# Nanobody variants against a bacterial HTH cro/C1-type protein

The surface this nanobody covers on its target, a bacterial HTH cro/C1-type domain-containing protein, spans an early helix, a later stretch of helices and loops, and the C-terminal tail. It mixes charged, polar and nonpolar residues.

Target sequence: MSDDVVHNRIAVLRADRRVSRRGLAEALGVHYQTVGYLERGEYAPSLHLALRIARYFDVPVESVFSLEEFPRLT

Starting nanobody: EVQLVESGGGLVQPGGSLTLSCAASGFTSSILVMAWYRQAPGKKRELVAGIYYSGGTTYMDSVKGRFTISRDNAKNSVYLQMNSLRAEDTAVYYCAALSRMDLLKPYWGQGTLVTVSS

Modelled complex:
């Protein structure tokens, strides 16, 4: 397991809330490109940022980020 | 205990219609995504349609315009209205769900058979 990837469900959670990447970025106080990088797995968030994202969506952090792949429903 | 129970399957002629239902029980939080999958004999299970808690939907290309997914959040139920049925729609249809509290663990029903045949 030389390259553990941090998987995420940010796009799914945003789609359910009908929130744009810019809208999420504004709520989090980050640049909208940071949200794009997070969603594509190109940027691993700090623990603090991960917890803030989980709080924003009102879900456990493990529903947003995981070292295990999330099941595909689409 | 979490359960998904499908109903509404059966035998129907080509061009006919059926409504599938799936009732979810045992979830302690909202169900973020509910979906219908199908599996024909000798084929892989494939996503037919999905619906978010907020009402957003997605469909596989071959069913667009013929099938409509909907949900009743108060009843934790999802429905699939299938119109203009074709022989290739014959399959076991499965309900699937993801709770917002654990997006790593899909729940599956036992399936309901739809047969489209003259």
């Amino acid at each position: 397991m030389s390259d553990d990837v941090v998987h995420n469900r940010i796009a799914v959670l945003r789609a359910d809330r009908r929130v744009s990447r810019r809208g999420l970025a504004e709520a989090l106080g980050v640049h909208y490109q940071t949200v794009g990088y997070l969603e594509r797995g190109e940027y691993a968030p700090s623990l603090h940022l991960a917890l803030r994202i989980a709080r924003y969506f009102d879900v456990p952090v493990e529903s947003v980020f995981s070292l295990e792949e999330f099941p595909r429903l689409t | 205990e979490v359960q998904l129970v499908e109903s509404g399957g059966g035998l129907v002629q080509p061009g006919g219609s059926l409504t599938l239902s799936c009732a979810a029980s045992g979830f302690t939080s909202s169900i973020l995504v509910m979906a219908w999958y199908r599996q024909a004999p000798g084929k892989k299970r494939e996503l037919v349609a999905g619906i978010y808690y907020s009402g957003g939907t997605t469909y596989m290309d071959s069913v667009k315009g013929r099938f409509t997914i909907s949900r009743d959040n108060a009843k934790n139920s999802v429905y699939l209205q299938m119109n203009s049925l074709r022989a290739e729609d014959t399959a076991v249809y499965y309900c699937a769900a993801l709770s917002r509290m654990d997006l790593l663990k899909p729940y599956w029903g036992q399936g309901t058979l739809v047969t489209v045949s003259s």

Residues are numbered sequentially along each chain, not by an antibody scheme. All structures and outcomes here are computed, and none has been checked by experiment.

In the starting model, the binder's CDR2 loop sits over target Ala15 and Asp16. CDR3 runs past target Val59 and Ser63 to Phe70 and Pro71, while framework residues meet the tail from Arg72 to Thr74. Each trial makes one mutation in the running best, initially this starting design.

## Trial 1: Tyr52 to Leu

Binder Tyr52, in CDR2, rests against target Val12, Ala15 and Asp16. Modelled in complex with the target, the Leu variant appears to be a stronger binder and becomes the running best.

Leu keeps the contacts with Ala15 and Asp16 but no longer reaches Val12, and binder Leu98 eases away from target Pro71. With no contact gained, the cause is unclear; a smaller nonpolar side chain may simply sit more comfortably against this helix.

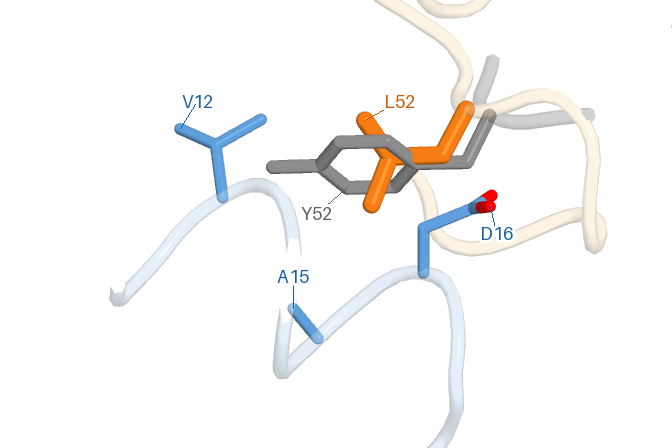
Tyr52 to Leu, with the old side chain in gray, the new one in orange, and target Val12, Ala15 and Asp16 in blue. Here and below, any dashes link polar atoms that lie close in one sampled model; the description keeps to bonds found in a majority of the models.

## Trial 2: Leu104 to Asn

Binder Leu104, in CDR3, lies against target Ser66 and Phe70. Evaluated in the model, Asn hurts binding, so Leu stays.

Asn touches Phe70 but loses Ser66, although binder Leu103 gains a backbone hydrogen bond to target Arg9. A polar amide is probably a poor substitute for leucine's nonpolar surface here.

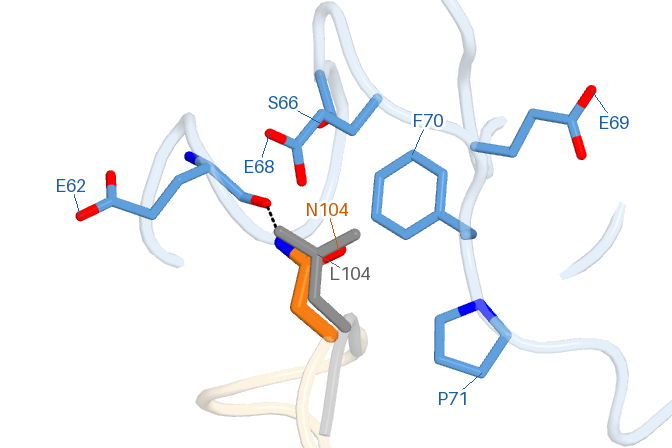
Leu104 to Asn, shown with target Ser66, Phe70 and their neighbours.

## Trial 3: Arg100 to Leu

Binder Arg100, in CDR3, contacts target Val59, hydrogen-bonds to the backbone of Phe57, and bonds through its own backbone to Ser63. It also lies near the like charge of target Arg17. When Leu is introduced, the predicted complex is far weaker, and Arg is retained.

The variant cannot be placed reliably on the target. Losing arginine's reach and hydrogen bonding plausibly costs more than relieving the repulsion returns.

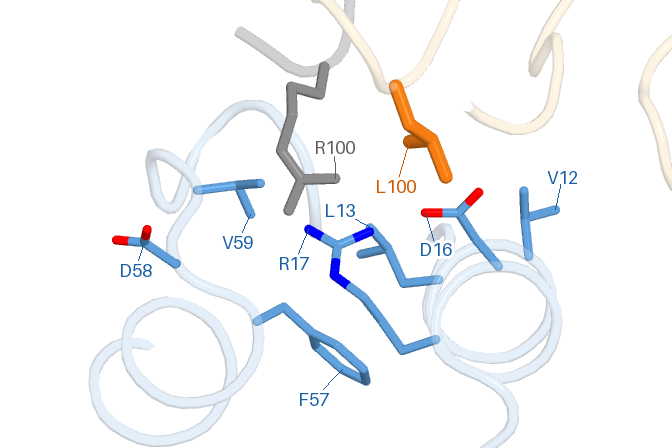
Arg100 to Leu, with target residues including Arg17, Phe57, Asp58 and Val59.

## Trial 4: Leu104 to His

His replaces the binder leucine that spans target Ser66 and Phe70. With this variant, binding is expected to decrease relative to the running best, and the mutation is dropped.

His keeps the Phe70 contact and hydrogen-bonds to target Ser66 and the backbone of Glu62. These bonds may not repay the cost of taking polar groups out of water and giving up leucine's packing.

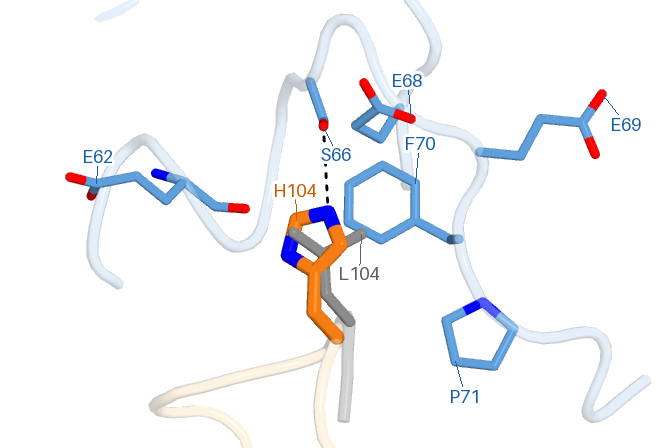
Leu104 to His, with target Glu62, Ser66 and Phe70 among the residues drawn.

## Trial 5: Leu103 to Phe

Binder Leu103, in CDR3, nestles among target Arg9, Leu13, Ser63 and Phe70, and its backbone hydrogen-bonds to Ser63. With Phe in its place, predicted binding gets much worse. Leu remains.

No dependable arrangement of the complex emerges. Since Phe is also nonpolar, the likely problem is shape: its rigid ring may not fit this pocket.

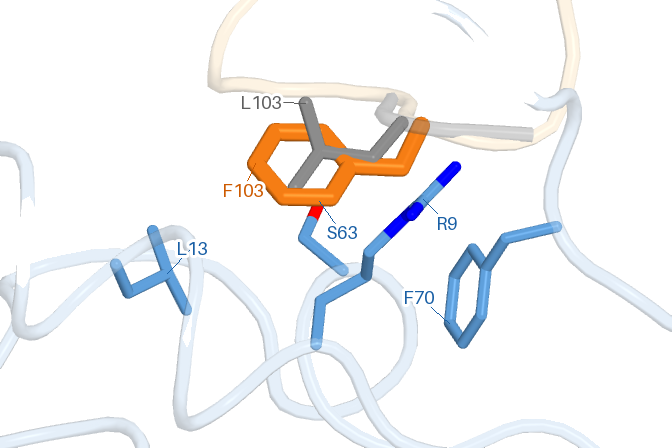
Leu103 to Phe amid target Arg9, Leu13, Ser63 and Phe70.

## Trial 6: Leu104 to Tyr

This mutation puts a large aromatic side chain where binder Leu104 meets target Ser66 and Phe70. The computed effect on binding, judged against the running best, is a large reduction, so it is not kept.

Tyr holds on to Phe70 alone. Its ring is probably too bulky to settle against Ser66 as leucine does.

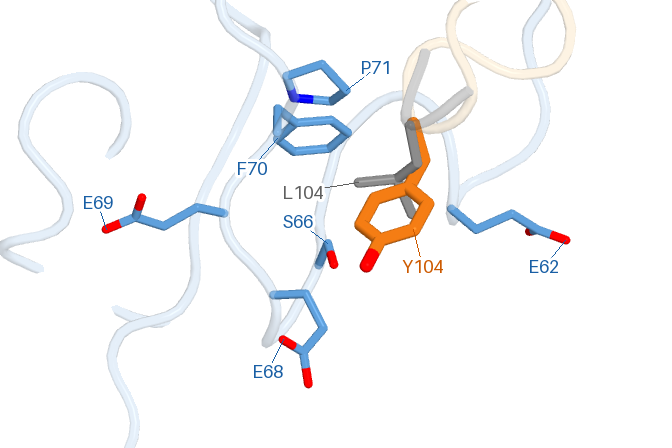
Leu104 to Tyr beside target residues including Ser66, Glu68 and Phe70.

## Trial 7: Gly50 to Tyr

Binder Gly50, in CDR2, has no side chain and no persistent contact with the target. The modelled Tyr variant is seemingly a stronger binder, and Tyr50 joins Leu52 in the running best.

The new ring lies against target Leu73. It likely fills space that glycine leaves empty, covering more of this nonpolar residue in the tail.

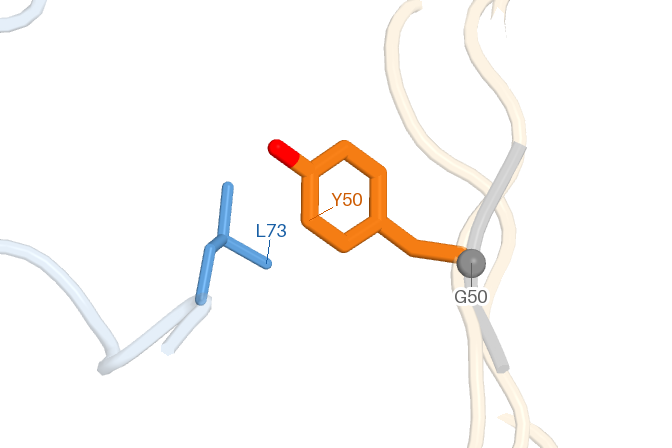
Gly50 to Tyr next to target Leu73.

## Trial 8: Leu52 to Tyr

Binder Leu52 touches target Ala15 and Asp16, and this mutation restores the starting Tyr, now alongside Tyr50. On evaluation, it greatly hurts predicted binding. Leu52 stays.

Tyr regains target Val12, but binder Val33 and Leu47 lose their contacts with target Leu73. The hydrogen bond from binder Tyr37 also moves from the backbone of target Arg72 to that of Leu73. The tyrosines at 50 and 52 may crowd each other and disturb the seating of the tail.

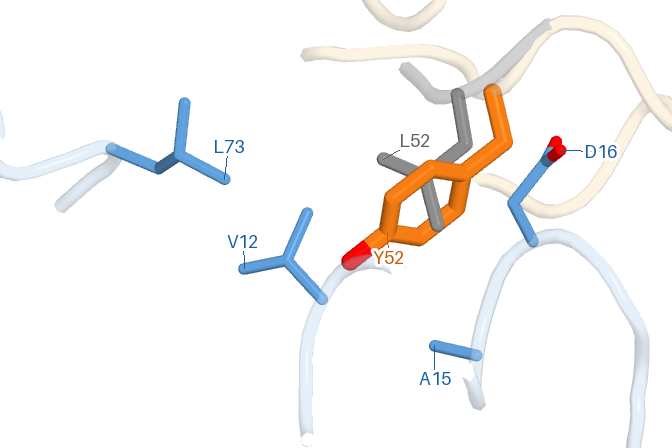
Leu52 to Tyr, with target Val12, Ala15, Asp16 and Leu73.

## Trial 9: Tyr53 to Arg

Binder Tyr53, in CDR2, hydrogen-bonds through its backbone to target Asp16. When Arg is introduced, the modelled complex is weaker, and Tyr is kept.

Arg preserves that bond and adds a salt bridge to Asp16, but it also approaches the positive target Arg17. Binder Arg100 moves away from Arg17 and loses its bond to the target's Phe57 backbone. The new repulsion and this rearrangement may outweigh the salt bridge.

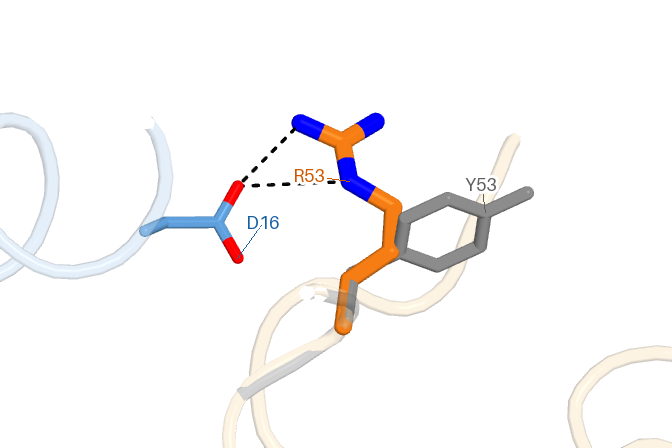
Tyr53 to Arg beside target Asp16.

## Trial 10: Leu52 to Thr

A smaller, polar side chain replaces binder Leu52 against target Ala15 and Asp16. Binding is expected to fall sharply relative to the running best, which is unchanged.

Thr touches Asp16 and hydrogen-bonds to it but loses Ala15, while binder Arg100 loses a bond to the backbone of target Asp58. Nonpolar coverage of Ala15 seems more useful here than another polar contact.

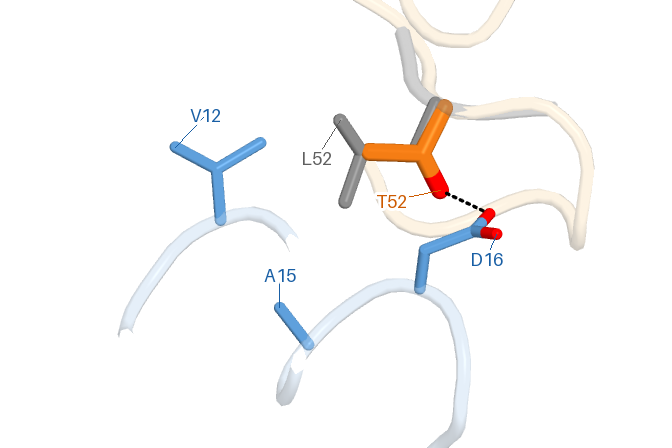
Leu52 to Thr, with target Val12, Ala15 and Asp16.

## Trial 11: Leu52 to Ile

Binder Leu52, lying on target Ala15 and Asp16, is exchanged for its isomer. With Ile, modelled binding gets worse, so Leu is retained.

Ile touches the same residues. Elsewhere, binder Leu32 gains target Val12, binder Leu98 gains Pro71, and binder Arg100 forms a salt bridge with Asp16. However, the backbone bond from binder Tyr53 to Asp16 disappears. Isoleucine branches closer to the backbone, which may shift CDR2 enough to break it.

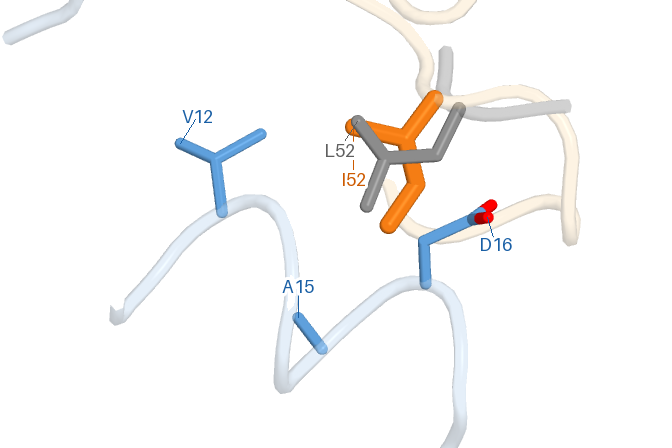
Leu52 to Ile alongside target Val12, Ala15 and Asp16.

## Trial 12: Leu52 to Pro

Pro takes the place of binder Leu52 over target Ala15 and Asp16. The predicted effect is a large reduction in binding, and the mutation is discarded.

The model gives no trustworthy placement from which to read contacts. Proline restricts the backbone and lacks an amide hydrogen, so it could distort the loop that presents binder Tyr53 and Ser54 to Asp16.

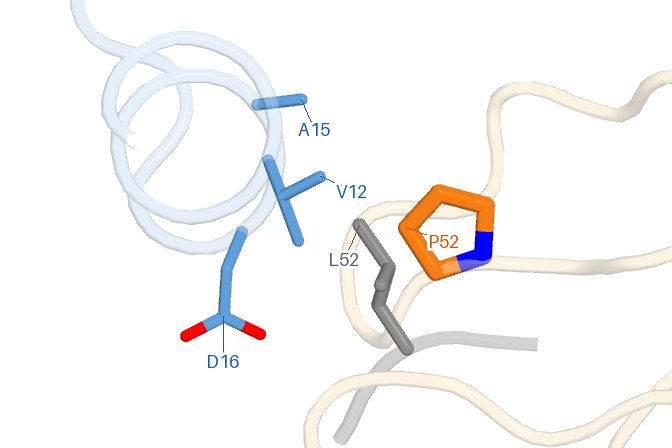
Leu52 to Pro, drawn with target Val12, Ala15 and Asp16.

## Trial 13: Leu98 to Tyr

Binder Leu98, in CDR3, only grazes target Pro71. Modelled with the target, the Tyr variant looks like a weaker binder and is not carried forward.

Tyr contacts target Pro71 and Leu73, and binder Leu103 gains a backbone bond to target Arg9, but binder Leu104 comes off target Ser66. The larger ring may win its own contacts by displacing another part of CDR3.

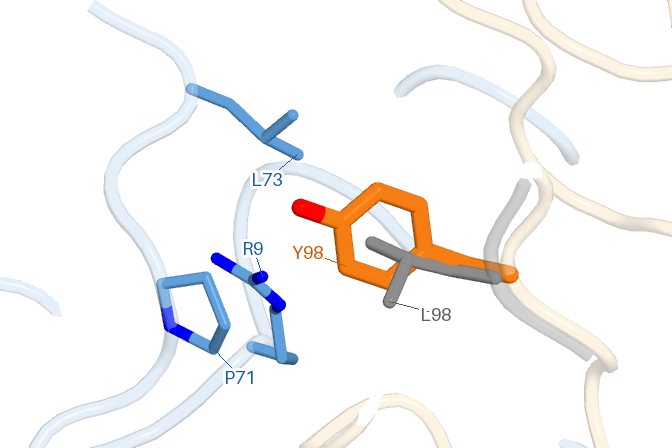
Leu98 to Tyr, with target Arg9, Pro71 and Leu73.

## Trial 14: Pro106 to Ile

Binder Pro106, late in CDR3, leans on target Pro71. Evaluated in the model, Ile helps binding and enters the running best with Tyr50 and Leu52.

Ile keeps the Pro71 contact. Binder Leu98 now reaches target Leu73, the backbone of binder Leu103 bonds to target Arg9, and binder Tyr37 switches from the target's Arg72 backbone to that of Leu73. Releasing proline's constraint may let CDR3 settle better, though similar contacts also appear in less favored variants.

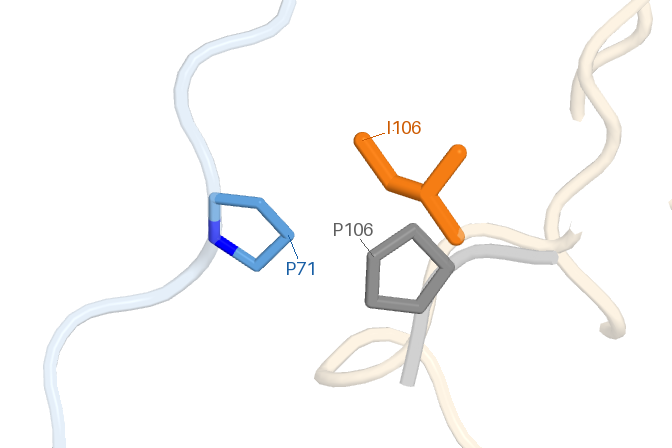
Pro106 to Ile beside target Pro71.

## Trial 15: Arg100 to Met

Binder Arg100 now makes a salt bridge with target Asp58 and bonds to its backbone, while still engaging Val59 and Ser63. When Met is introduced, the computed complex is weaker. Arg stays.

Met preserves the Val59 packing and the backbone bond to Ser63 but loses the interactions with Asp58. A long, flexible chain apparently does part of arginine's job, perhaps more than branched Leu can, while the charged tip supplies the rest.

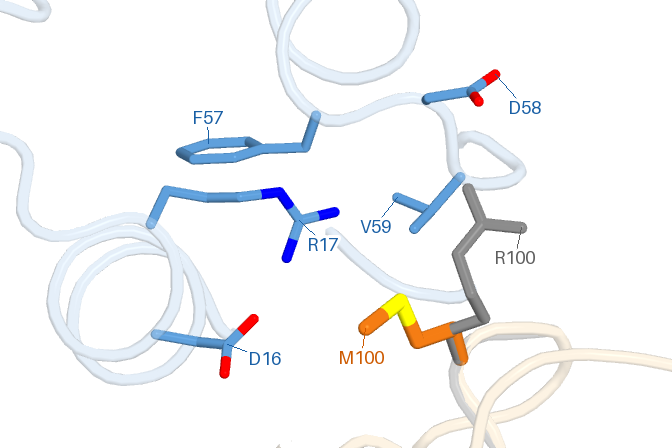
Arg100 to Met, with target residues including Phe57, Asp58 and Val59.

## Trial 16: Leu103 to Arg

Binder Leu103 sits among target Arg9, Leu13, Ser63 and Phe70, with backbone bonds to Arg9 and Ser63. With Arg here, predicted binding gets far worse, and Leu is kept.

The variant has no reliable bound position. A long, positive side chain probably suits neither the size of this partly nonpolar pocket nor the charge of target Arg9.

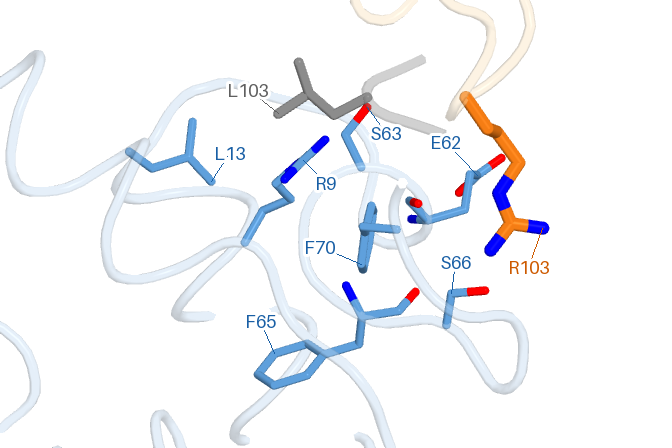
Leu103 to Arg, laid onto the earlier design's pose, with target residues including Arg9, Leu13, Ser63 and Phe70.

## Trial 17: Leu104 to Val

Val shortens the binder side chain that touches target Ser66 and Phe70 while keeping it nonpolar. Judged against the running best, the effect is a reduction in predicted binding, so Leu remains.

Val touches only Phe70. Like Asn, His and Tyr, it fails to pack against Ser66, suggesting that leucine's length and shape matter along with its nonpolar character.

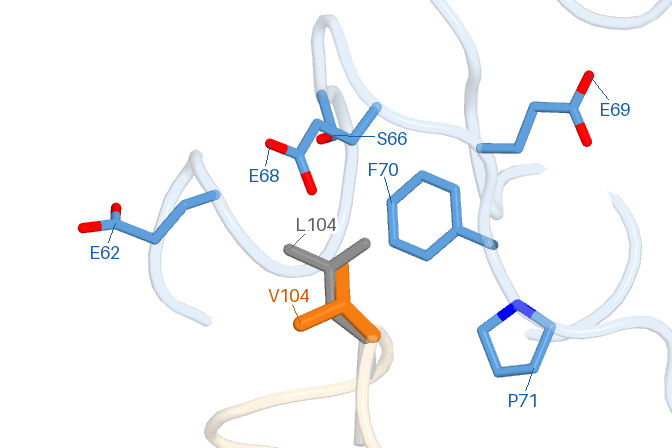
Leu104 to Val, shown with target Ser66, Phe70 and nearby residues.

## The overall best design

The best design carries Gly50 to Tyr, Tyr52 to Leu and Pro106 to Ile. It is predicted to bind far better than the start, and its interface is modelled with confidence.

Final sequence: EVQLVESGGGLVQPGGSLTLSCAASGFTSSILVMAWYRQAPGKKRELVAYILYSGGTTYMDSVKGRFTISRDNAKNSVYLQMNSLRAEDTAVYYCAALSRMDLLKIYWGQGTLVTVSS

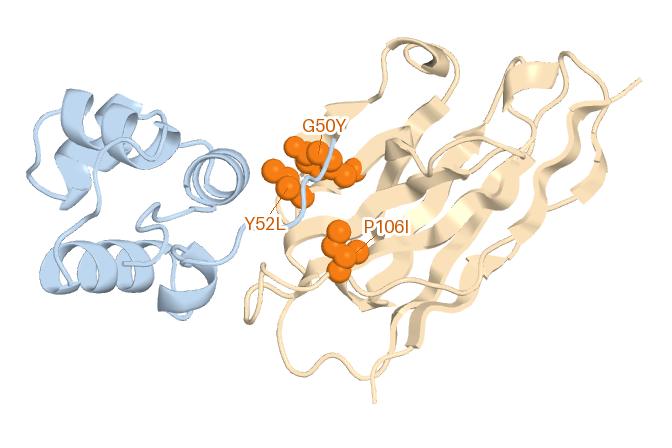
The whole final complex, with the target in pale blue, the binder in pale orange, and side chains that differ from the start as orange spheres.

## What this target wants from a binder

In the binder's CDR3, the predictions favor Leu103 in the pocket formed by target Arg9, Leu13, Ser63 and Phe70, and Leu104 across target Ser66 and Phe70. Binder position 100 does best with a long, positive arginine that reaches target Asp58. The backbone of binder residues 100 to 103 bonds to target Ser63, so the loop's shape probably matters too.

In CDR2, they favor a medium-sized, nonpolar Leu52 against target Ala15, with binder Tyr53 and Ser54 hydrogen-bonding to target Asp16. Along the tail, they favor nonpolar cover: binder Tyr50 and Leu98 on target Leu73, and binder Ile106 on target Pro71.

The predictions disfavor aromatic rings at binder positions 52, 98, 103 and 104, arginine at 53 or 103, and nonpolar replacements at 100. They also disfavor proline or branching near the backbone at 52, and shorter or polar residues at 104. An added hydrogen bond or salt bridge is no guarantee of better predicted binding when existing contacts are lost to make it.